# A nanobody against a fungal Fido domain-containing protein

The site on this Fido domain-containing protein from Hypocreales poses a problem of mixed chemistry. Its helices present leucines and isoleucines among charged side chains, most of them basic, so a binder must cover nonpolar surface while leaving those charges solvated or paired.

Target sequence: MSASVFRFLTTKQVKRLYDAHIARVQPTQPTYLESATYSPQQHKRYGEQDLFRLAGVLAQKIILNHAYQDGNKRISLLAADIFLKINGYQLQSELFYSRRPRPAATERPRRCCNDPVGR

Starting nanobody: QVQLVESGGGSAQPGGSLRLSCAVSGSLKNIPSMGWFRQAPGKQRELVARIFEVLDIENYADSVKGRFTISRDNGWNTVYLQSNSLKPEDSAVYYCNVARGLRRHGTYENYWGQGTQVTVSS

Computed backbone of the complex, before any changes:
């Protein structure tokens, strides 16, 4: 694929992610959520071609627009991550991993027999 | 804690098929994606297929589009990779992956199976 044709999350999809992974509540400001979820398409239309910058726009707008009573940071990061992934990006755990060690740490201690991930 | 057990690997002729299975057990809450990766000798691990069940979205590497299909059992926490029209280039260790999502700081924990070898004769 030579053109920058990206798949964008819809407001409905972001709400489904929130319901499934954070809490089963509706946004308190649904039009703010719509505005946030549409923002990456607008930036793309005005010339932004970097998938990671578009993911950042999505996360930032979800946070700044504060469409839910709670969990806006969590949904912003989940949505941005999913946006990257549905567009074919593989997140190497080391590239996006928290600086703090995680149990899956996160693959290094799993160098034995069944650690397939280069680290 | 999530545990992954792969099966279904083996040898195949070019043009043949294999069906890989991944049994997922443990806490299944907060799993936004499940998928298959593969690693051939001397190469980096690469995404083969990924499913986002909540979104009804599937992604495939360009090299397997039209040949491989990812799917899930309804409610049984098994992820499948139907691998058709196999080529020698598909030879690799295939790993099941579950990304278990966001706790505090919006990070994922990645869980991996032990891997299952797929060998397609040249």
């Amino acid at each position: 694929m030579s053109a920058s044709v990206f798949r964008f999350l819809t407001t409905k999809q972001v709400k489904r992610l929130y319901d499934a992974h954070i809490a089963r509540v509706q946004p308190t400001q649904p039009t703010y959520l719509e505005s946030a979820t549409y923002s990456p398409q607008q930036h793309k239309r005005y010339g932004e071609q970097d998938l990671f910058r578009l993911a950042g726009v999505l996360a930032q707008k979800i946070i700044l627009n504060h469409a839910y009573q709670d969990g806006n940071k969590r949904i912003s990061l989940l949505a941005a991550d999913i946006f990257l992934k549905i567009n074919g990006y593989q997140l190497q755990s080391e590239l996006f991993y928290s600086r703090r060690p995680r149990p899956a740490a996160t693959e290094r201690p799993r160098r034995c027999c069944n650690d397939p991930v280069g680290r | 804690q999530v545990q992954l057990v792969e099966s279904g690997g083996g040898s195949a002729q070019p043009g043949g098929s294999l069906r890989l299975s991944c049994a997922v057990s443990g806490s299944l809450k907060n799993i936004p994606s499940m998928g298959w990766f593969r690693q051939a000798p001397g190469k980096q691990r690469e995404l083969v297929a990924r499913i986002f069940e909540v979104l009804d979205i599937e992604n495939y590497a360009d090299s397997v589009k039209g040949r491989f299909t990812i799917s899930r059992d309804n409610g049984w926490n098994t992820v499948y990779l139907q691998s058709n029209s196999l080529k020698p280039e598909d030879s690799a260790v295939y790993y099941c992956n579950v990304a278990r999502g966001l706790r505090r700081h919006g990070t994922y924990e990645n869980y991996w199976g032990q891997g299952t070898q797929v060998t397609v004769s040249s």

All structures and outcomes here are computed rather than measured, and real binding may differ. Numbering runs sequentially along each chain, without an antibody numbering scheme.

In the starting model, CDR1 lies against target H21, CDR2 reaches from target L17 to I86, and CDR3 meets target L78, D81 and R102. Each trial mutates the parent, meaning the best design so far.

## Trial 1: Positions 54 and 106

With V to T at position 54 and G to L at position 106, the binder is predicted to perform like the parent. Binder V54 rests against target R16, L17 and A20, with a backbone hydrogen bond to R16, whereas threonine only grazes them. Binder L106 gains packing against target K73, R74 and L77, perhaps offsetting that loss. Neither mutation is kept.

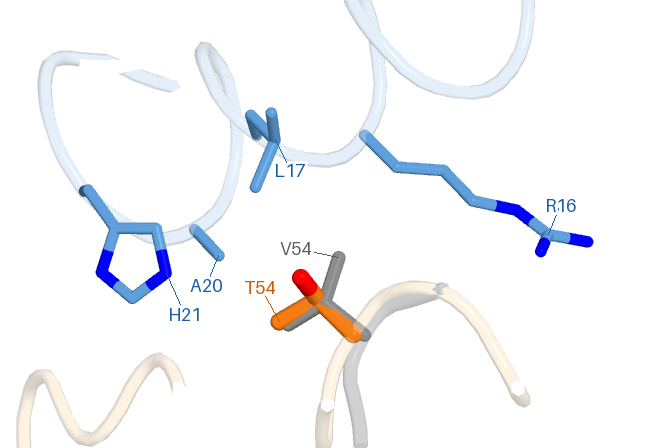
V to T at position 54, with the old side chain gray, the new one orange, and target R16, L17, A20 and H21 blue. Only one of the repeated predictions is pictured each time, with dashes for its possible hydrogen bonds; only those that persist from model to model count as bonds in the text.

## Trial 2: Positions 104 and 107

The variant with R to E at position 104 and T to W at position 107 shows essentially unchanged predicted binding. The glutamate settles against target R74 without forming a salt bridge. The tryptophan gives up threonine's hydrogen bond to target R102 and merely brushes R99 and R100. The parent stays.

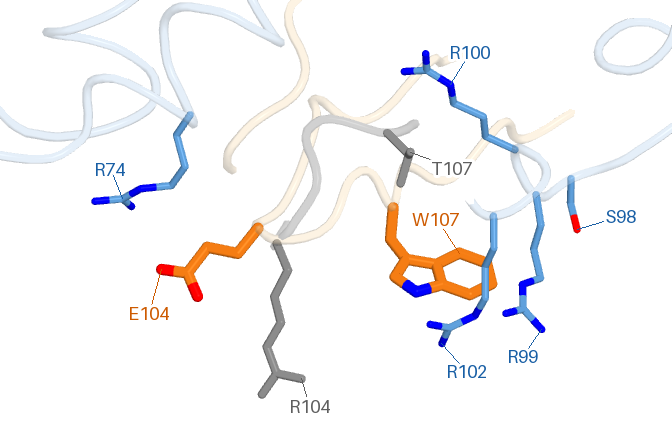
R to E at position 104 and T to W at position 107, with target R74, R99, R100 and R102.

## Trial 3: Positions 102 and 109

Taken as a pair, L to W at position 102 and E to D at position 109 appear binding-neutral in the model. The tryptophan keeps contact with target L77 and exchanges L78 for R74. The shorter acid loses the salt bridge to target R102, suggesting that this bridge is dispensable or its loss compensated. Neither is retained.

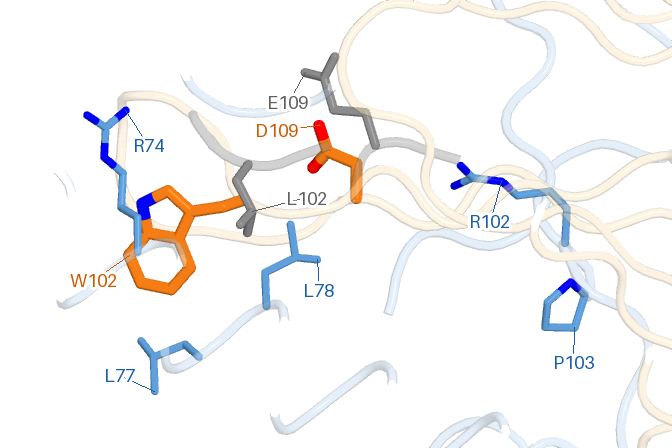
L to W at position 102 and E to D at position 109, with target R74, L77, L78 and R102.

## Trial 4: Positions 102 and 107

Carrying L to F at position 102 and T to F at position 107, the binder is expected to bind much as the parent does. Binder F102 lies against target R74 and L78 instead of L77 and L78. Binder F107 loses the hydrogen bond to target R102 and only skims L77. The parent stands.

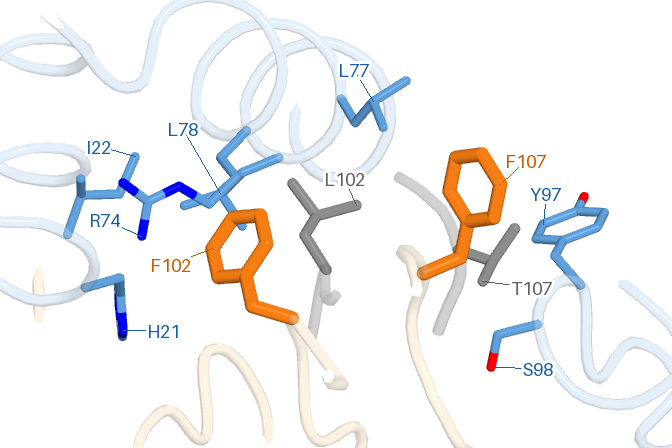
L to F at position 102 and T to F at position 107 near target R74, L77 and L78, with the old binder overlaid on the new pose.

## Trial 5: Positions 58 and 103

E to I at position 58 with R to K at position 103, versus the parent: predicted to be equivalent. Position 58 loses a marginal contact with target R7. Binder K103 escapes the arginine's close approach to the like-charged target R102 but makes only glancing contact with target R74. Both mutations are dropped.

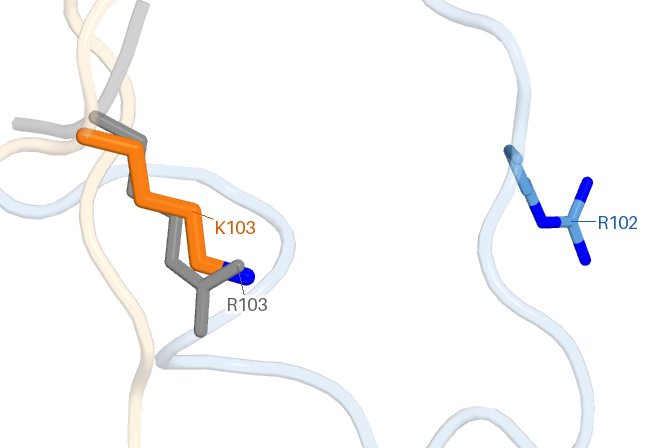
R to K at position 103, with target R102.

## Trial 6: Positions 30 and 101

In the complex, N to H at position 30 with G to Y at position 101 is predicted to enhance affinity. Binder H30 stays against target H21, while its hydrogen bond moves from that residue to the backbone of A20. Binder Y101 covers target H21 and L78, where glycine makes no stable contact, so added burial is a plausible contributor. As the pose shifts, binder R103 bonds to the backbone of target I22 and binder L102 leaves target L78. Both mutations are carried forward.

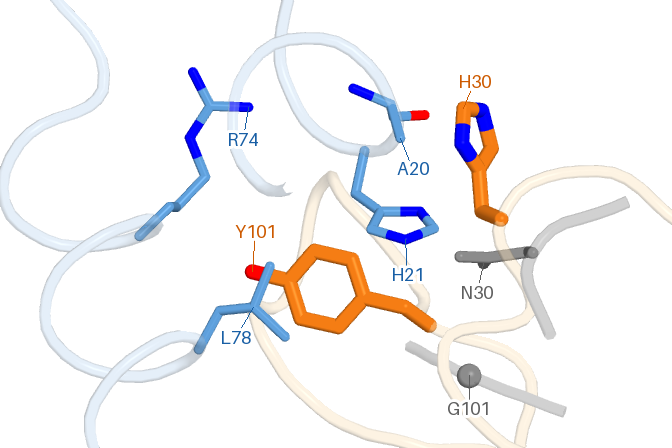
N to H at position 30 and G to Y at position 101, with target A20, H21, R74 and L78.

## Trial 7: Positions 30 and 103

With H to N at position 30 and R to P at position 103, the binder is predicted to match its new parent. Binder N30 again hydrogen-bonds to target H21. Proline loses arginine's packing against target H21 and its bond to I22, while binder Y101 gains a bond to the backbone of target R74. Histidine at position 30 thus seems replaceable here, but the parent is unchanged.

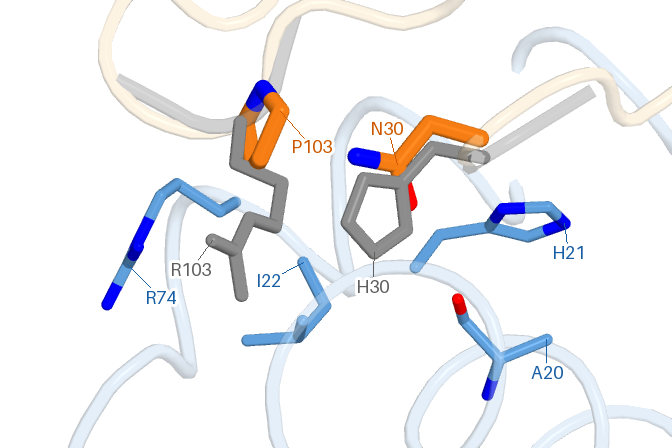
H to N at position 30 and R to P at position 103, with target A20, H21, I22 and R74.

## Trial 8: Positions 54 and 108

The variant with V to L at position 54 and Y to F at position 108 shows improved predicted binding. Position 54 goes from packing against target R16 to bonding with it through the binder backbone. Binder F108 stays against target L78 and D81 without tyrosine's hydrogen bond to D81, suggesting that the hydroxyl is unnecessary. In the shifted pose, binder H30 bonds to target H21 and binder R50 to the backbone of target K85. Both mutations are kept, their separate contributions unknown.

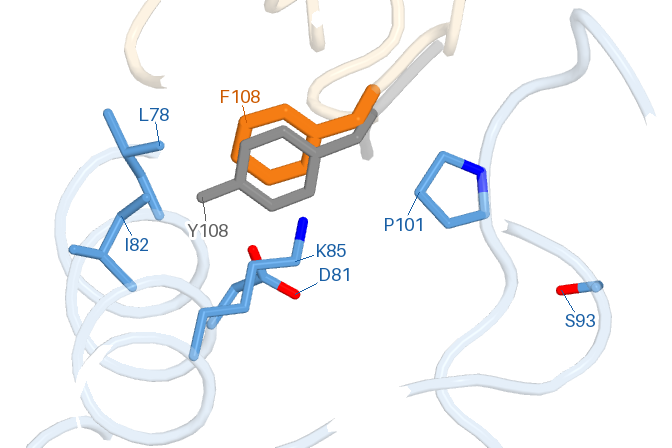
Y to F at position 108, with target L78, D81, I82 and K85.

## Trial 9: Positions 101 and 108

Taken together, Y to H at position 101 and F to L at position 108 appear neutral for modelled binding. Binder H101 retains target H21 and L78 but loses I22, and binder L108 retains target L78 and D81 and adds K85. Binder H30 loses its bond to target H21. A smaller ring and an aliphatic side chain seem adequate, though neither is adopted.

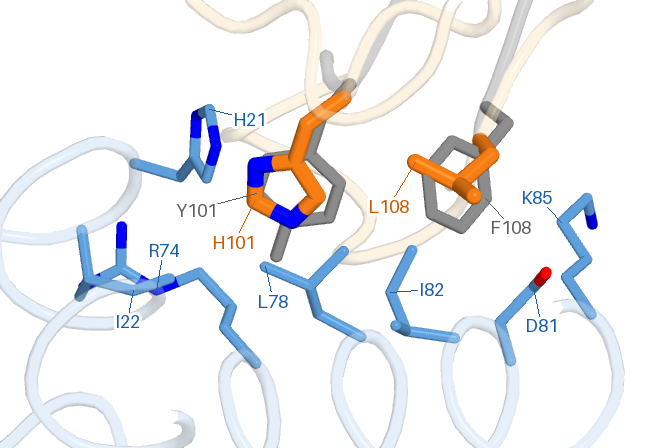
Y to H at position 101 and F to L at position 108, with target H21, I22, L78, D81 and K85.

## Trial 10: Positions 101 and 103

Carrying Y to R at position 101 and R to I at position 103, the binder is expected to be weaker than the parent. Binder R101 abandons target H21, I22 and L78 for a salt bridge with D81, and binder I103 takes over the vacated patch. Binder F108 loses its packing against target L78 and D81, and binder H30 its bond to target H21. These losses may outweigh the new bridge, and the pair is discarded.

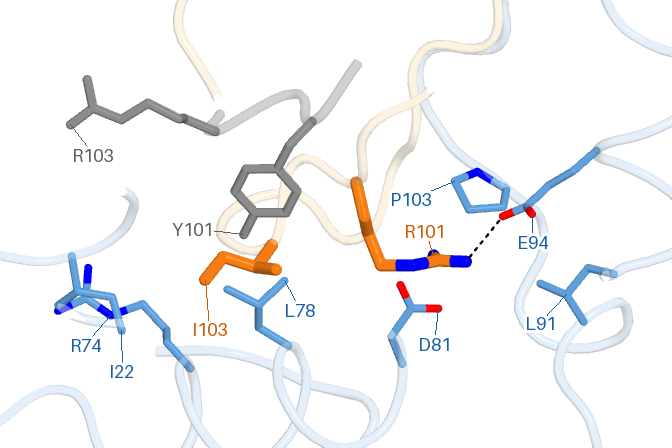
Y to R at position 101 and R to I at position 103 near target I22, R74, L78 and D81, with the old binder overlaid on the new pose.

## Trial 11: Positions 31 and 32

I to F at position 31 with P to K at position 32, versus the parent: predicted to be far weaker. Position 31 remains at the fringe of target H21. Binder K32 leaves proline's contact with target H21 to meet I82 and form a salt bridge with D81, close to the like-charged K85. Binder H30 also loses its hold on target H21. Repulsion and a displaced CDR1 are plausible causes, and the parent stays.

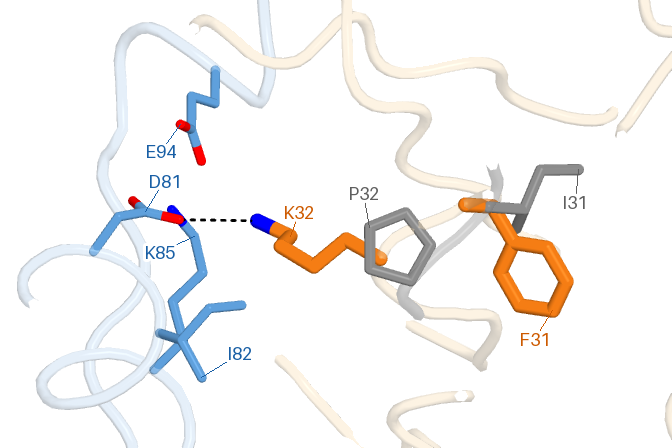
I to F at position 31 and P to K at position 32 near target D81, I82 and K85, with the old binder overlaid on the new pose.

## Trial 12: Positions 55 and 102

In the complex, L to Q at position 55 with L to G at position 102 is predicted to reduce affinity greatly. No reliable pose emerges, so only the parent's contacts offer clues. There, binder L55 nestles against target Q13 and L17, while binder L102 has no stable contact. A polar amide may suit the L55 site poorly, or glycine may loosen CDR3. Neither is kept.

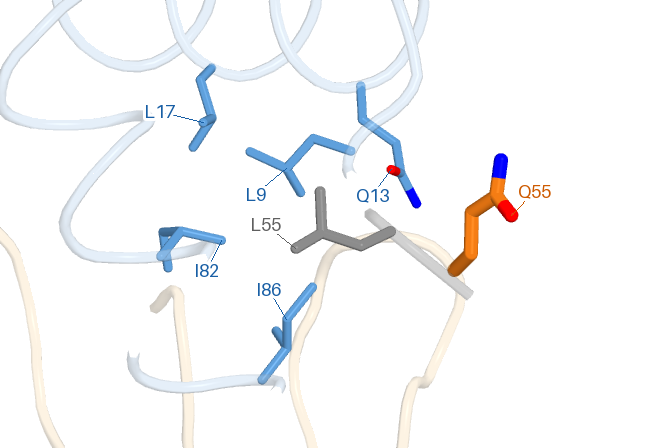
L to Q at position 55, with target L9, Q13 and L17.

## Trial 13: Positions 30 and 102

With H to S at position 30 and L to D at position 102, the binder is predicted to perform like the parent. Serine gives up histidine's hydrogen bonds to target A20 and H21, and position 102 still has no steady partner. The contacts do not explain why this costs so little. The parent remains.

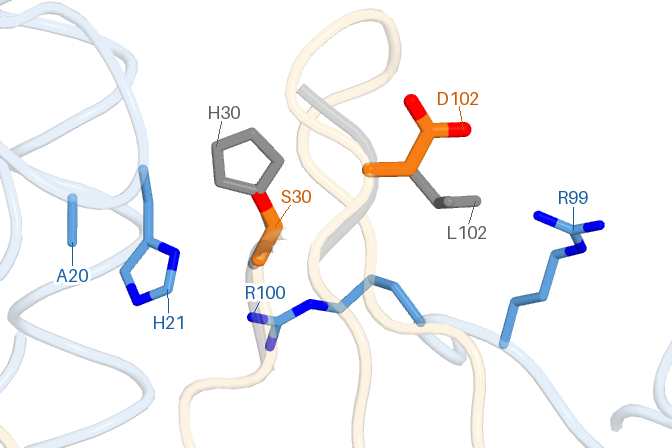
H to S at position 30 and L to D at position 102, with target A20, H21, R99 and R100.

## Trial 14: Positions 32 and 111

The variant with P to G at position 32 and Y to R at position 111 shows about the same computed binding. Glycine loses most of proline's contact with target H21, and position 111 stays disengaged. In the shifted pose, binder R50 trades bonds to the backbones of target K85 and Y89 for a salt bridge with E94, and binder L54 reaches target A20, possibly compensating. Neither mutation is retained.

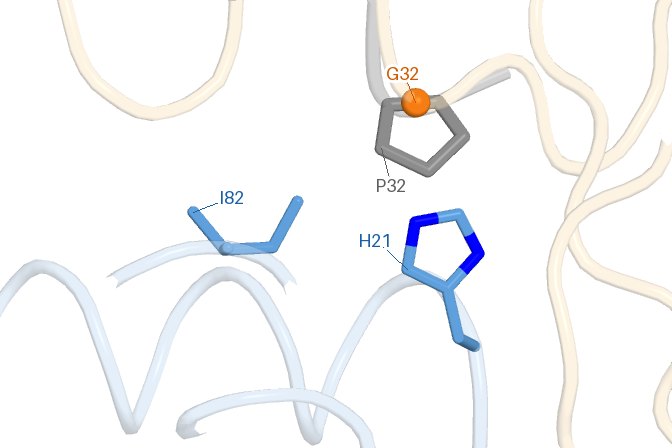
P to G at position 32, with target H21 and I82.

## Trial 15: Positions 57 and 101

Taken together, I to F at position 57 and Y to R at position 101 appear to disfavor binding in the model. Binder F57 meets target R7 and I86, as isoleucine does. Binder R101 contacts target H21 and bonds to its backbone but loses I22 and L78. Among other shifts, binder H30 loses its bond to target H21. Arginine seems a poor substitute for a ring here, although neither trial containing it isolates the effect. The parent stands.

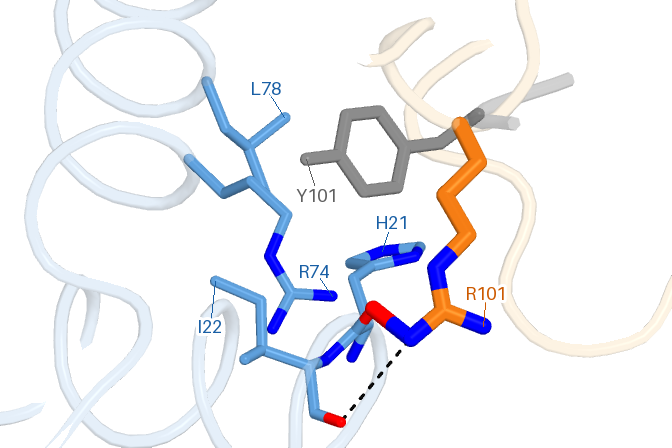
Y to R at position 101, with target H21, I22, R74 and L78.

## Trial 16: Positions 32 and 58

Carrying P to I at position 32 and E to T at position 58, the binder is expected to be stronger than the parent. Binder I32 keeps target H21 and adds I82, plausibly extending nonpolar contact without bringing a charge near K85. Position 58 still only brushes target R7. Binder F108 gains packing against target K85, while binder R50 loses that packing and its bond to target Y89. Both mutations are carried forward.

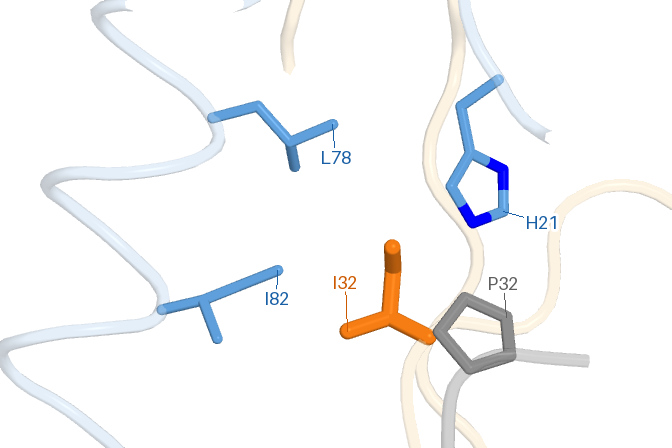
P to I at position 32, with target H21, L78 and I82.

## Trial 17: Positions 31 and 107

I to V at position 31 with T to G at position 107, versus the parent: equivalent in predicted binding. Position 31 skims target H21 either way, and position 107 has no stable contact, so trimming them probably removes little from the interface. Neither is kept.

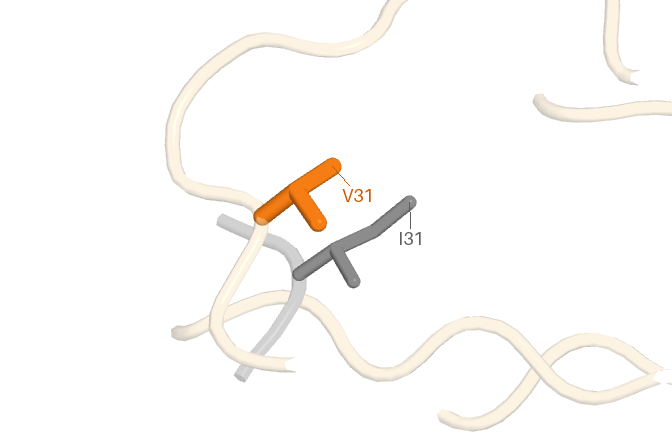
I to V at position 31, with no target residue near enough to be drawn.

## The resulting design

The best design comes from trial 16 and is predicted to bind far better than the start, with moderate confidence in its modelled interface. It carries N to H at position 30, P to I at 32, V to L at 54, E to T at 58, G to Y at 101 and Y to F at 108.

Final sequence: QVQLVESGGGSAQPGGSLRLSCAVSGSLKHIISMGWFRQAPGKQRELVARIFELLDITNYADSVKGRFTISRDNGWNTVYLQSNSLKPEDSAVYYCNVARYLRRHGTFENYWGQGTQVTVSS

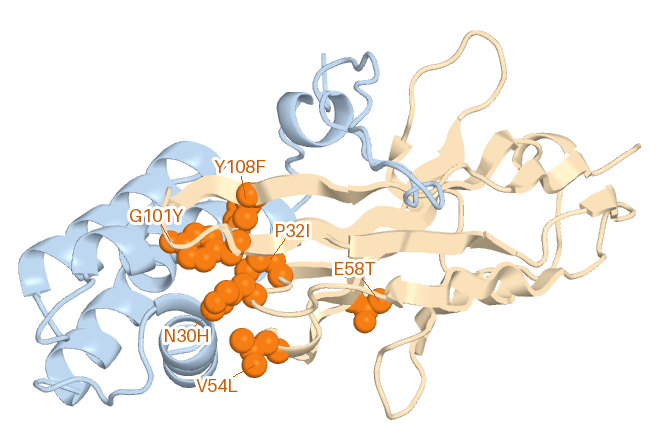
The final complex, with the target pale blue, the binder pale orange, and side chains that differ from the start as orange spheres.

## What this target wants

The predictions favor uncharged, largely nonpolar coverage of target H21, L78 and I82. On the binder, that means isoleucine at 32, a ring such as tyrosine or histidine at 101, and phenylalanine or leucine at 108. In CDR2, the favored design places leucines at 54 and 55 against target L17 and its neighbors. It also retains hydrophobic binder F52 and I57 around target I86, whose backbone bonds to binder N59, although positions 52 and 59 are untested.

Binder position 30 accepts several polar side chains, and added bulk at 102, 106 or 107 brings no evident gain. The predictions disfavor variants with lysine at 32 or arginine at 101, even when these pair with target D81, and the combination of glutamine at 55 with glycine at 102. Because every trial changes two residues, each single-position preference remains an inference.